# Reading a nanobody interface on a four helix bundle, one mutation at a time

The target is a bacterial four helix bundle protein, and the binder is a nanobody, a single antibody domain that usually makes contact through three loops, CDR1 to CDR3. Residues are numbered sequentially along each chain as shown.

Target sequence: MFDFEKFEVYKKAKLFFNDITTFLEESKRLNNRISDQLYRAALSIPLNIAEGAGRYSKPDKRNFYTIARGSVFECTAIIDILHDKDMLSQNQKEEYYNKLEELSKMLSGLINSLR

Starting nanobody sequence: QVKLEESGGGLVQAGGSLRLSCAASGSTSDIFRMGWFRQAPGKEREFVADITSYNGRTYYADSVKGRFTIYRDNYKNTVYLQMNSLKPEDTAVYYCNAFLLSDLEHYWGQGTQVTVSS

A model of the two together, with the target as the first chain:
């Protein structure tokens, strides 16, 4: 049942990471520290999903999916900060937030299924 | 598809050492983790150790911590399990495992027997 769902959230997390790398490559005015932090947080999402999917026990799986969801929240906060600094548009913020919310909901479903 | 080939098992006296090898061939760039599980007769298969490809992080079962070391040869796509201070309770069939990103599934080798005599 959840084998399909874990693979779908992993694919969507990779697509989001690709979107973020494209944004960072096009955003030459961003501070290196902020860019690096967003890059790492965005990359952490698919990596922790893969970690959880590969673990054997339910508690280990749940732990890594929870870390992935935490990285979704970190990306959300960084996008908000960048918008406040006029480094991305309202439309870009809304697009990223829609993707991050979808990821958060899917991860919460996976986490809850492992109670 | 990935193919896993174990080697290095055998008979050894308690306190001795063995090194297991697992060579991966085929779609090796998709491997996220490689590691070892073991199964003694009449018991459940249990985790022994693994190593994550992208960062080299290792994990060990408590029962083998400090005695076993897992490491990877980057050029040969081979994972090793150095088993020191072996005990009769380590007697089992040892299975190589790979977890692939392409489908998020586990793949297994055929197993290699380790027998530790007291």
């Amino acid at each position: 049942m959840f084998d399909f769902e874990k693979f779908e959230v992993y694919k969507k997390a990779k697509l989001f990471f690709n979107d973020i790398t494209t944004f960072l490559e096009e955003s030459k005015r961003l501070n290196n520290r902020i860019s690096d932090q967003l890059y790492r947080a965005a990359l952490s999402i698919p990596l922790n999903i893969a970690e959880g999917a590969g673990r054997y026990s339910k508690p280990d799986k749940r732990n890594f999916y929870t870390i992935a969801r935490g990285s979704v929240f970190e990306c959300t906060a960084i996008i908000d900060i960048l918008h406040d600094k006029d480094m991305l548009s309202q439309n870009q913020k809304e697009e990223y937030y829609n993707k991050l919310e979808e990821l958060s909901k899917m991860l919460s479903g996976l986490i809850n299924s492992l109670r | 598809q990935v193919k896993l080939e174990e080697s290095g098992g055998g008979l050894v006296q308690a306190g001795g050492s063995l090194r297991l090898s697992c060579a991966a061939s085929g779609s090796t760039s998709d491997i996220f983790r490689m590691g070892w599980f073991r199964q003694a007769p009449g018991k459940e298969r249990e985790f022994v150790a693994d190593i994550t490809s992208y960062n080299g992080r290792t994990y060990y079962a408590d029962s083998v911590k400090g005695r076993f070391t897992i490491y990877r040869d980057n050029y040969k796509n081979t994972v090793y399990l150095q088993m020191n201070s072996l005990k009769p309770e380590d007697t089992a069939v040892y299975y190589c495992n790979a977890f692939l990103l392409s489908d998020l599934e586990h793949y297994w080798g055929q197993g290699t027997q380790v027998t530790v005599s007291s």

Every structure and every verdict below came from computation; nothing was tested at the bench, so whether any of these designs truly binds is unknown.

The site on the target combines helical residues (K6, F7, Y10, L47, I49, A50, E51, A53, G54 and F64) with two loop residues, R55 and Y56. Much of it is nonpolar, but E51 carries a negative charge, and K6 and R55 carry positive ones.

In the starting model, the binder's CDR3 covered much of this surface. F99 sat against A53 and G54, L101 against Y10, and L104 among K6, F7, Y10 and A53, while H106 hydrogen-bonded to the backbone of G54. From CDR1, F32 lay on A50 and E51, and R33 formed a salt bridge with E51 while sitting near the like-charged R55. In CDR2, Y54 met L47 and Y59 met R55. The framework residue F37 rested on Y56.

Each variant below was built on the best design so far, called the reference, and judged against it.

## Trial 1: N97I

N97, in the binder's CDR3, had no steady contact with the target. The mutation replaced its polar amide with the branched hydrocarbon side chain of isoleucine.

The variant was favored by the calculation and became the new reference. I97 itself made only a slight contact with the target's Y56, but other binder residues gathered around that tyrosine: F47 and H106 now lay against it, and D50 hydrogen-bonded to it. A nonpolar side chain probably suits the edge of this aromatic residue better than an amide does.

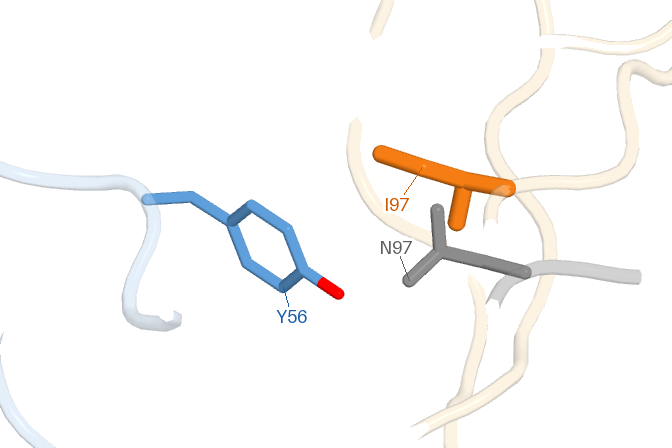
The old N97 side chain is gray, the new I97 is orange, and the target's Y56 is blue. Each close-up shows one of several predicted models, with close polar atoms joined by dashes; only those that persist from model to model count as bonds in the text.

## Trial 2: S29F/F99I

Two mutations came together. S29, in CDR1, had no steady target contact and gained a large aromatic ring. F99, in CDR3, lay against the target's A53 and G54 and gave up its ring for a smaller aliphatic side chain.

The calculation strongly disfavored the pair, and the reference stayed as it was. The variant had no reliably modelled placement, so its new contacts could not be read. Nor could this trial alone say which mutation did the harm.

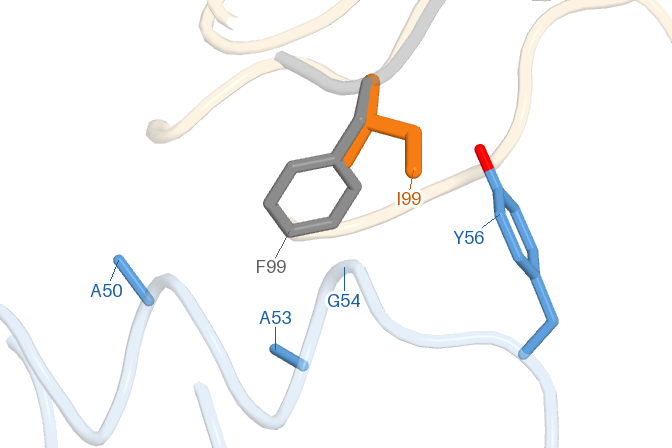
F99I is shown with the variant laid onto the earlier design's pose, near the target's A50, A53, G54 and Y56.

## Trial 3: L104F

L104, in CDR3, touched the target's K6, F7, Y10 and A53, and its backbone hydrogen-bonded to K6. The mutation exchanged an aliphatic side chain for a larger aromatic one.

The calculation was neutral, and the mutation was not carried forward. F104 kept all four neighbors and added I49 and A50, but the backbone hydrogen bond to K6 was no longer seen. The wider nonpolar contact may have been offset by that loss.

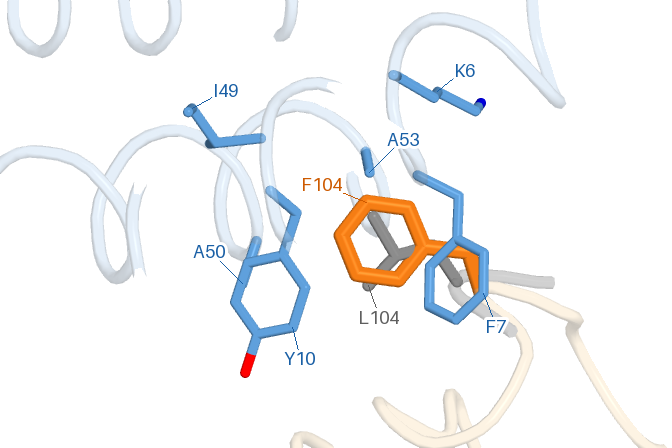
L104F is shown among the target's K6, F7, Y10, I49, A50 and A53.

## Trial 4: F99I

Here F99I was made by itself on the same reference. As before, the residue being replaced lay against the target's A53 and G54.

The variant was disfavored by a wide margin, so F99 stayed. Once more the model offered no trustworthy pose from which to read contacts. This single mutation was enough for a large predicted loss, which makes it a sufficient explanation for trial 2, though S29F remained untested alone. Isoleucine is nonpolar too, so the likely deficit is the flat aromatic ring.

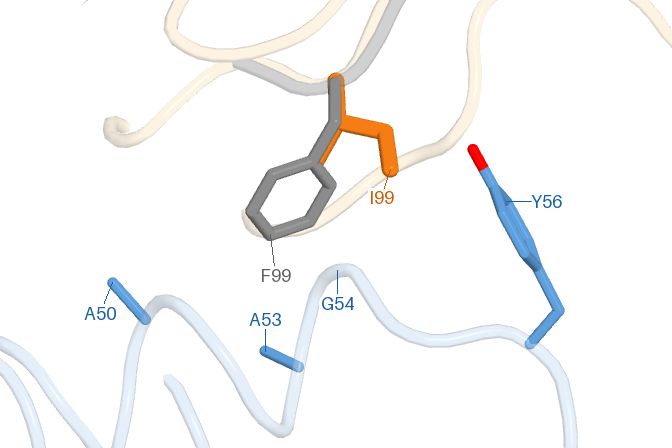
F99I is laid onto the earlier design's pose, beside the target's A50, A53, G54 and Y56.

## Trial 5: T52V/L104F

L104F returned, this time with T52V in CDR2. T52 had no steady target contact, and valine replaced its hydroxyl with a methyl group. L104 had the same contacts as in trial 3.

This pair was favored by the calculation, and both mutations entered the reference. F104 again reached K6, F7, Y10, I49, A50 and A53, while V52 only grazed the target's E51. Since L104F alone had been neutral on the same reference, V52 probably contributed, either by itself or in combination with F104. T52V was never tried alone, and its slight contact does not explain the gain.

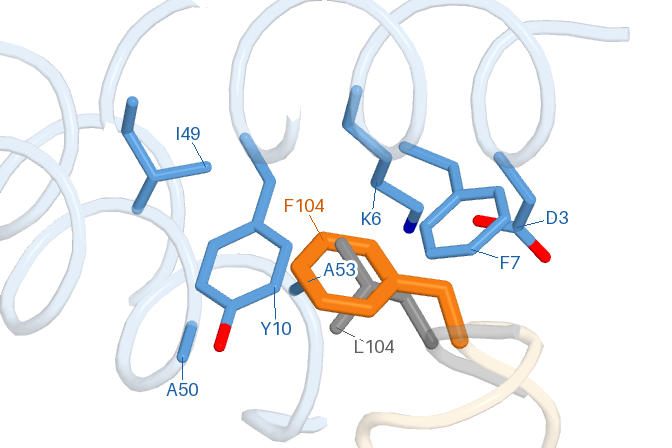
L104F is shown with the target's D3, K6, F7, Y10, I49, A50 and A53.

## Trial 6: Y54H/F104Y

Y54, in CDR2, lay against the target's L47 and became histidine. The newly adopted F104, surrounded by K6, F7, Y10, I49, A50 and A53, became tyrosine, which keeps the ring but adds a hydroxyl.

The calculation strongly disfavored this variant, and the reference was kept. No pose was dependable enough to show what either new side chain did. A polar hydroxyl among mostly nonpolar neighbors is one possible cause, but the trial did not separate the two mutations.

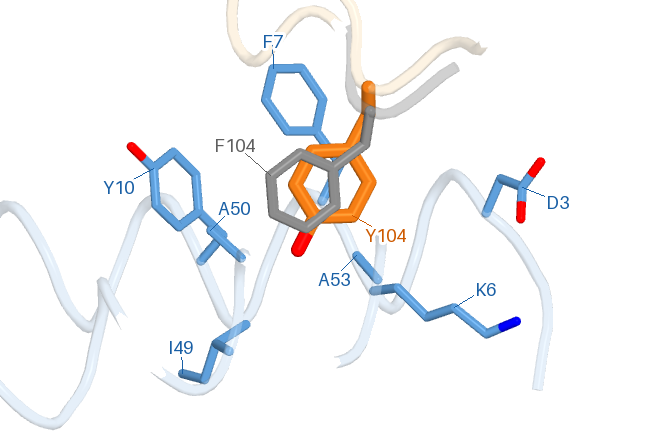
F104Y is shown with the target's D3, K6, F7, Y10, I49, A50 and A53.

## Trial 7: S53F

S53, in CDR2, had no steady contact with the target. The mutation put a large aromatic side chain in place of a small polar one.

The calculation barely distinguished the variant from the reference, which did not change. F53 found no steady target contact either. A bulky ring can add little to an interface it does not reach, which probably accounts for the result.

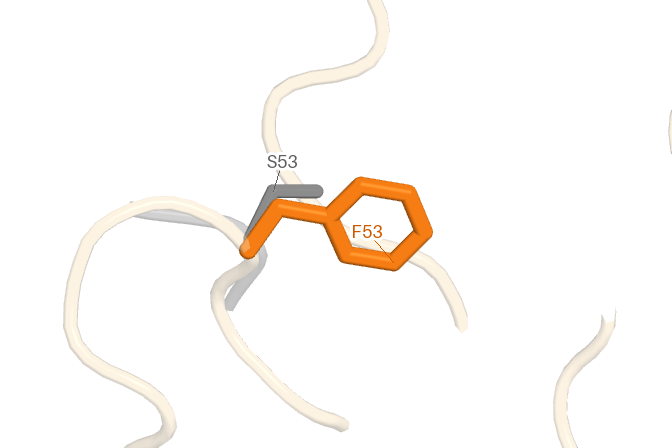
S53F is shown, with no target residue close enough to be drawn.

## Trial 8: Y59T/F99I

Y59, in CDR2, rested on the target's R55 and became the much smaller threonine. F99, against A53 and G54, again became isoleucine.

The pair was heavily disfavored, and neither mutation was kept. The modelled pose was too uncertain to support a reading of contacts. F99I had already produced a large loss alone on an earlier reference, so it may account for this one as well; the effect of Y59T stayed hidden.

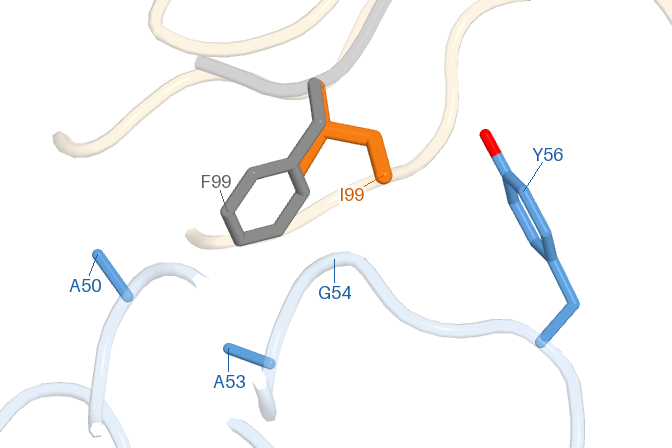
F99I is shown with the target's A50, A53, G54 and Y56.

## Trial 9: R33I

R33, in CDR1, formed a salt bridge with the target's E51 and touched G54, but its positive charge also sat close to that of R55. Isoleucine removed the charge, giving up both the attraction and the repulsion.

The variant was favored by the calculation, and R33I joined the reference. I33 kept the contact with G54. Elsewhere, the binder's D50 formed a salt bridge with R55, and Y59 hydrogen-bonded to E51. Removing a positive charge beside R55 probably eased a repulsion, while the new polar contacts may have compensated for the lost salt bridge.

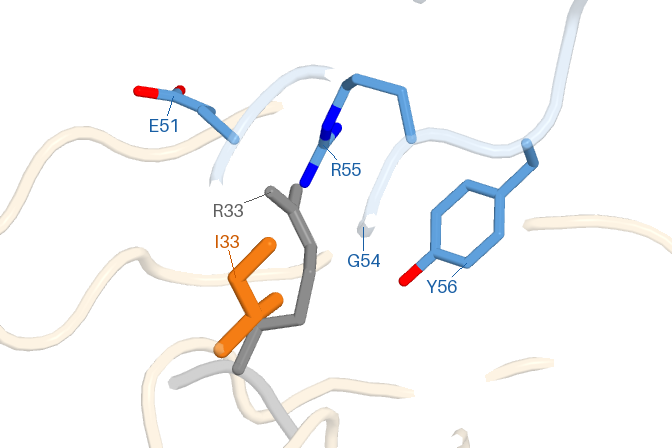
R33I is shown beside the target's E51, G54, R55 and Y56.

## Trial 10: F32N

F32, in CDR1, lay across the target's A50 and E51. Asparagine replaced its ring with a small, polar amide.

The calculation disfavored the change, so F32 was retained. N32 made only slight contact with A50 and E51, although the binder's I97 now rested on Y56. The smaller polar side chain probably could not replace the nonpolar surface of the ring.

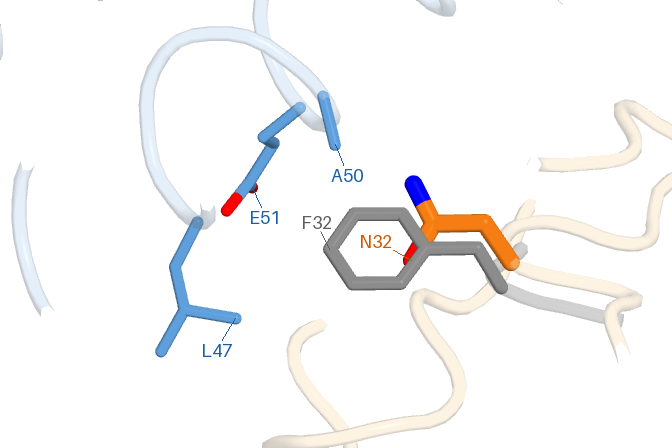
F32N is shown with the target's L47, A50 and E51.

## Trial 11: F32Y

The same F32, still against A50 and E51, became tyrosine. This change kept the aromatic ring and added a hydroxyl.

This variant too was disfavored, and the reference held. Yet Y32 touched L47, A50 and E51 and hydrogen-bonded to the backbone of L47, while the binder's R57 formed a salt bridge with E51. The contacts alone do not explain the loss. One possibility is that burying the polar hydroxyl cost more than its hydrogen bond returned.

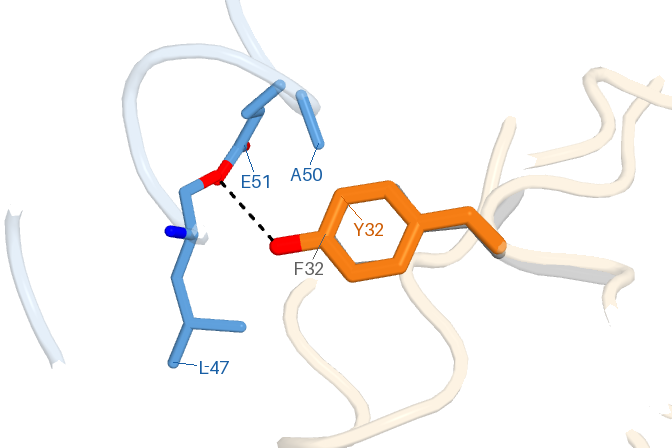
F32Y is shown with the target's L47, A50 and E51.

## Trial 12: F99Y

F99 rested on the target's A53 and G54. Unlike F99I, this mutation preserved the aromatic ring, adding only a hydroxyl.

The calculation disfavored it, though less severely than F99I, and F99 remained. Y99 still lay on A53 and G54 and hydrogen-bonded to the backbone of A50 and G54. Meanwhile, I33 lost its contact with G54, L101 with Y10, and F104 with I49. Accommodating the extra polar group probably disturbed the nonpolar contacts around it.

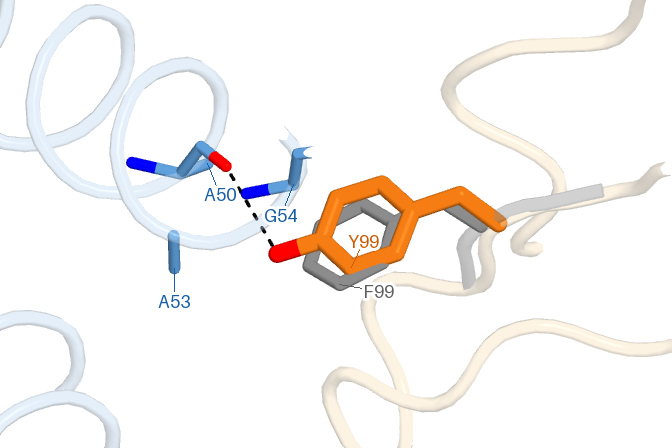
F99Y is shown with the target's A50, A53 and G54.

## Trial 13: F104L

F104 touched K6, F7, Y10, I49, A50 and A53 on the target. This mutation restored the leucine of the starting design, but within the current reference.

The result was essentially level, and F104 stayed in the reference. L104 gave up I49, kept the other five neighbors, and regained the backbone hydrogen bond to K6. As in trial 3, the broader contact of phenylalanine and the hydrogen bond seen with leucine may roughly balance.

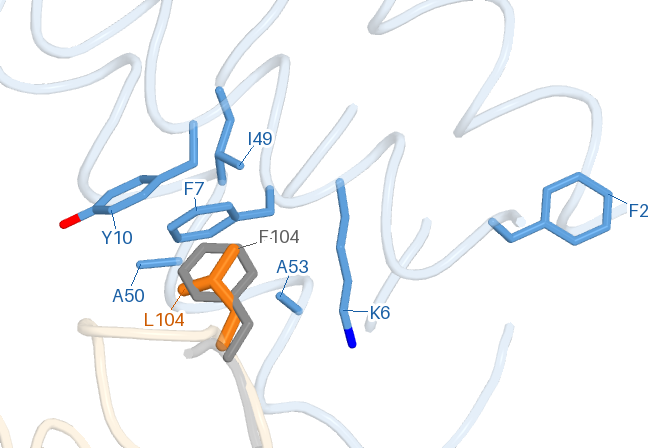
F104L is shown with the target's F2, K6, F7, Y10, I49, A50 and A53.

## Trial 14: D50L/Y54R

D50, in CDR2, formed a salt bridge with the target's R55 and both hydrogen-bonded to and touched Y56; it became the uncharged leucine. Y54, against L47, became the positively charged arginine.

The pair was strongly disfavored, leaving the reference unchanged. L50 only brushed R55, while R54 still lay against L47. The whole pose shifted, and the contacts from Y59 to E51 and from H106 to Y56 disappeared. Losing the negative charge opposite R55 is a plausible cause, but the mutations were not separated.

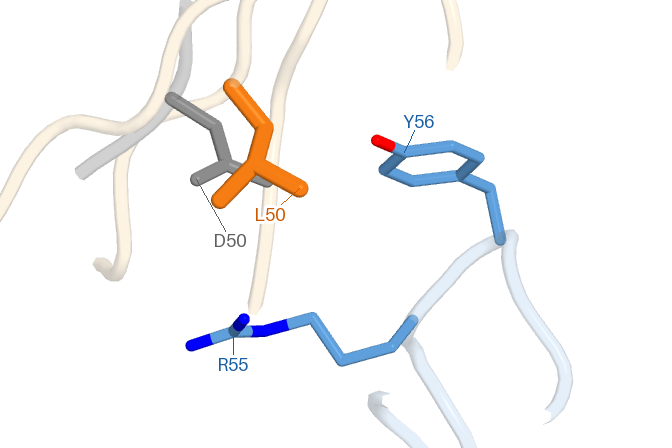
D50L is shown beside the target's R55 and Y56.

## Trial 15: F104V

F104 again faced K6, F7, Y10, I49, A50 and A53. Valine is also nonpolar, but considerably smaller.

The calculation strongly disfavored the variant, and F104 was kept. V104 touched only D3 and F7. I97 gained a contact with Y56 and L101 one with A50, but these did not make up the difference. Valine was probably too small to fill the space that phenylalanine and leucine had both occupied.

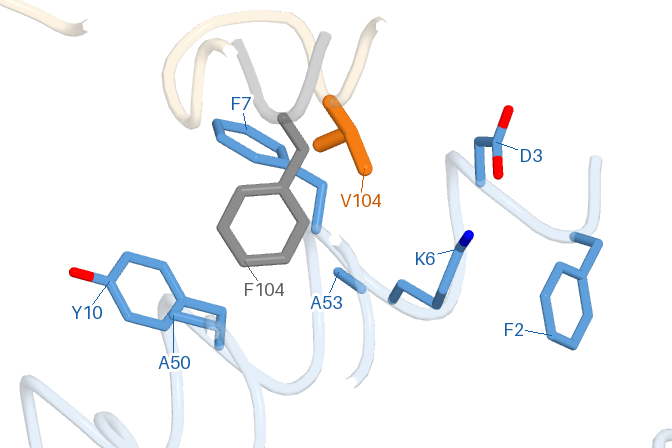
F104V is shown with the target's F2, D3, K6, F7, Y10, A50 and A53.

## Trial 16: D103N

D103, in CDR3, made only a slight contact with the target's F7. Asparagine kept a similar size while removing the negative charge.

The calculation showed no clear preference, and D103 was kept. N103 had the same slight contact with F7. With so little contact at this position, the charge probably mattered little.

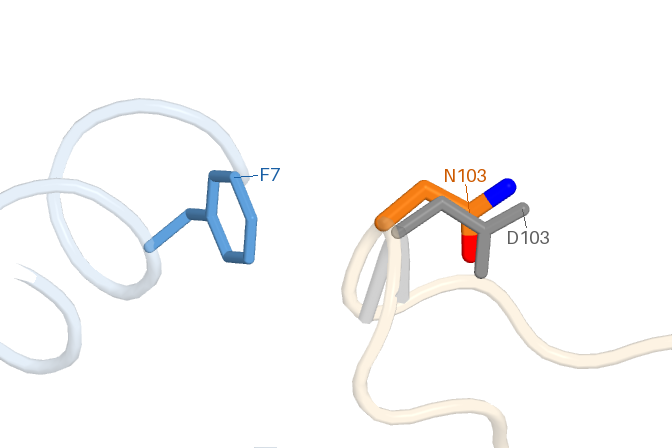
D103N is shown beside the target's F7.

## Trial 17: Y54H

Y54 lay against the target's L47. Histidine, seen earlier only alongside F104Y, was now tried alone.

The variant came out about even with the reference, which was not changed. H54 still rested on L47, so a smaller ring was probably sufficient there. This shifts suspicion for trial 6 toward F104Y, though cautiously, because R33I had entered the reference in between.

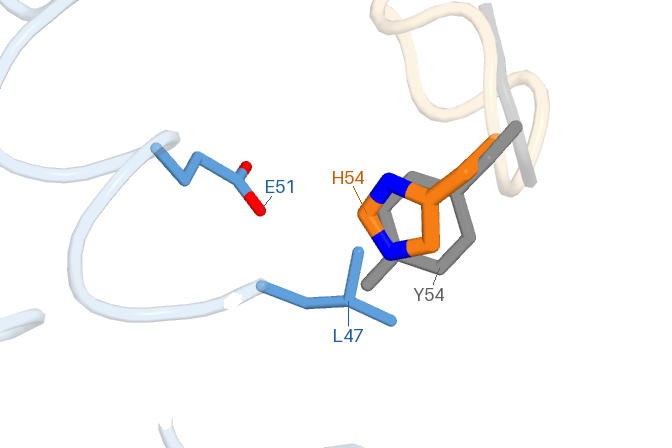
Y54H is shown with the target's L47 and E51.

## The final design

The best design overall was the reference established in trial 9, which carried N97I, T52V, L104F and R33I. The calculation strongly favored it over the starting nanobody, and its modelled interface was confident.

Final nanobody sequence: QVKLEESGGGLVQAGGSLRLSCAASGSTSDIFIMGWFRQAPGKEREFVADIVSYNGRTYYADSVKGRFTIYRDNYKNTVYLQMNSLKPEDTAVYYCIAFLLSDFEHYWGQGTQVTVSS

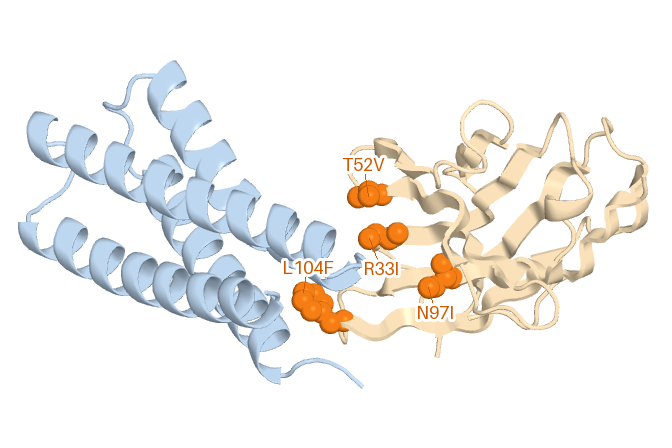
The whole final complex is shown with the target in pale blue, the binder in pale orange, and the side chains that differ from the start as orange spheres.

## What this target wants from a binder

The predictions favored a nonpolar core with a few well-placed polar contacts. Position 99, facing A53 and G54, was the most demanding: it favored a plain phenylalanine, with isoleucine costing much and tyrosine less. Position 32, over A50 and E51, also favored phenylalanine over both asparagine and tyrosine. At both positions, an added hydrogen bond did not rescue the tyrosine.

Position 104, among K6, F7, Y10 and A53, needed a large nonpolar side chain. Phenylalanine and leucine were nearly equivalent, valine was too small, and tyrosine remained suspect because it was tested only in a pair.

Around R55, the predictions favored avoiding positive charge at position 33, where isoleucine did better than arginine. An acid at position 50 appeared valuable for pairing with R55, although its only replacement came with a second mutation. Isoleucine at 97, near Y56, was favored, and valine at 52 probably helped.

Position 54 needed contact with L47 but accepted tyrosine or histidine. Changes at 53 and 103 made little difference, consistent with their scant contact. F37, F47, L101 and H106 also touched the target in the final model, but they were never varied, and Y59 was changed only alongside F99I, so how much each matters remains open.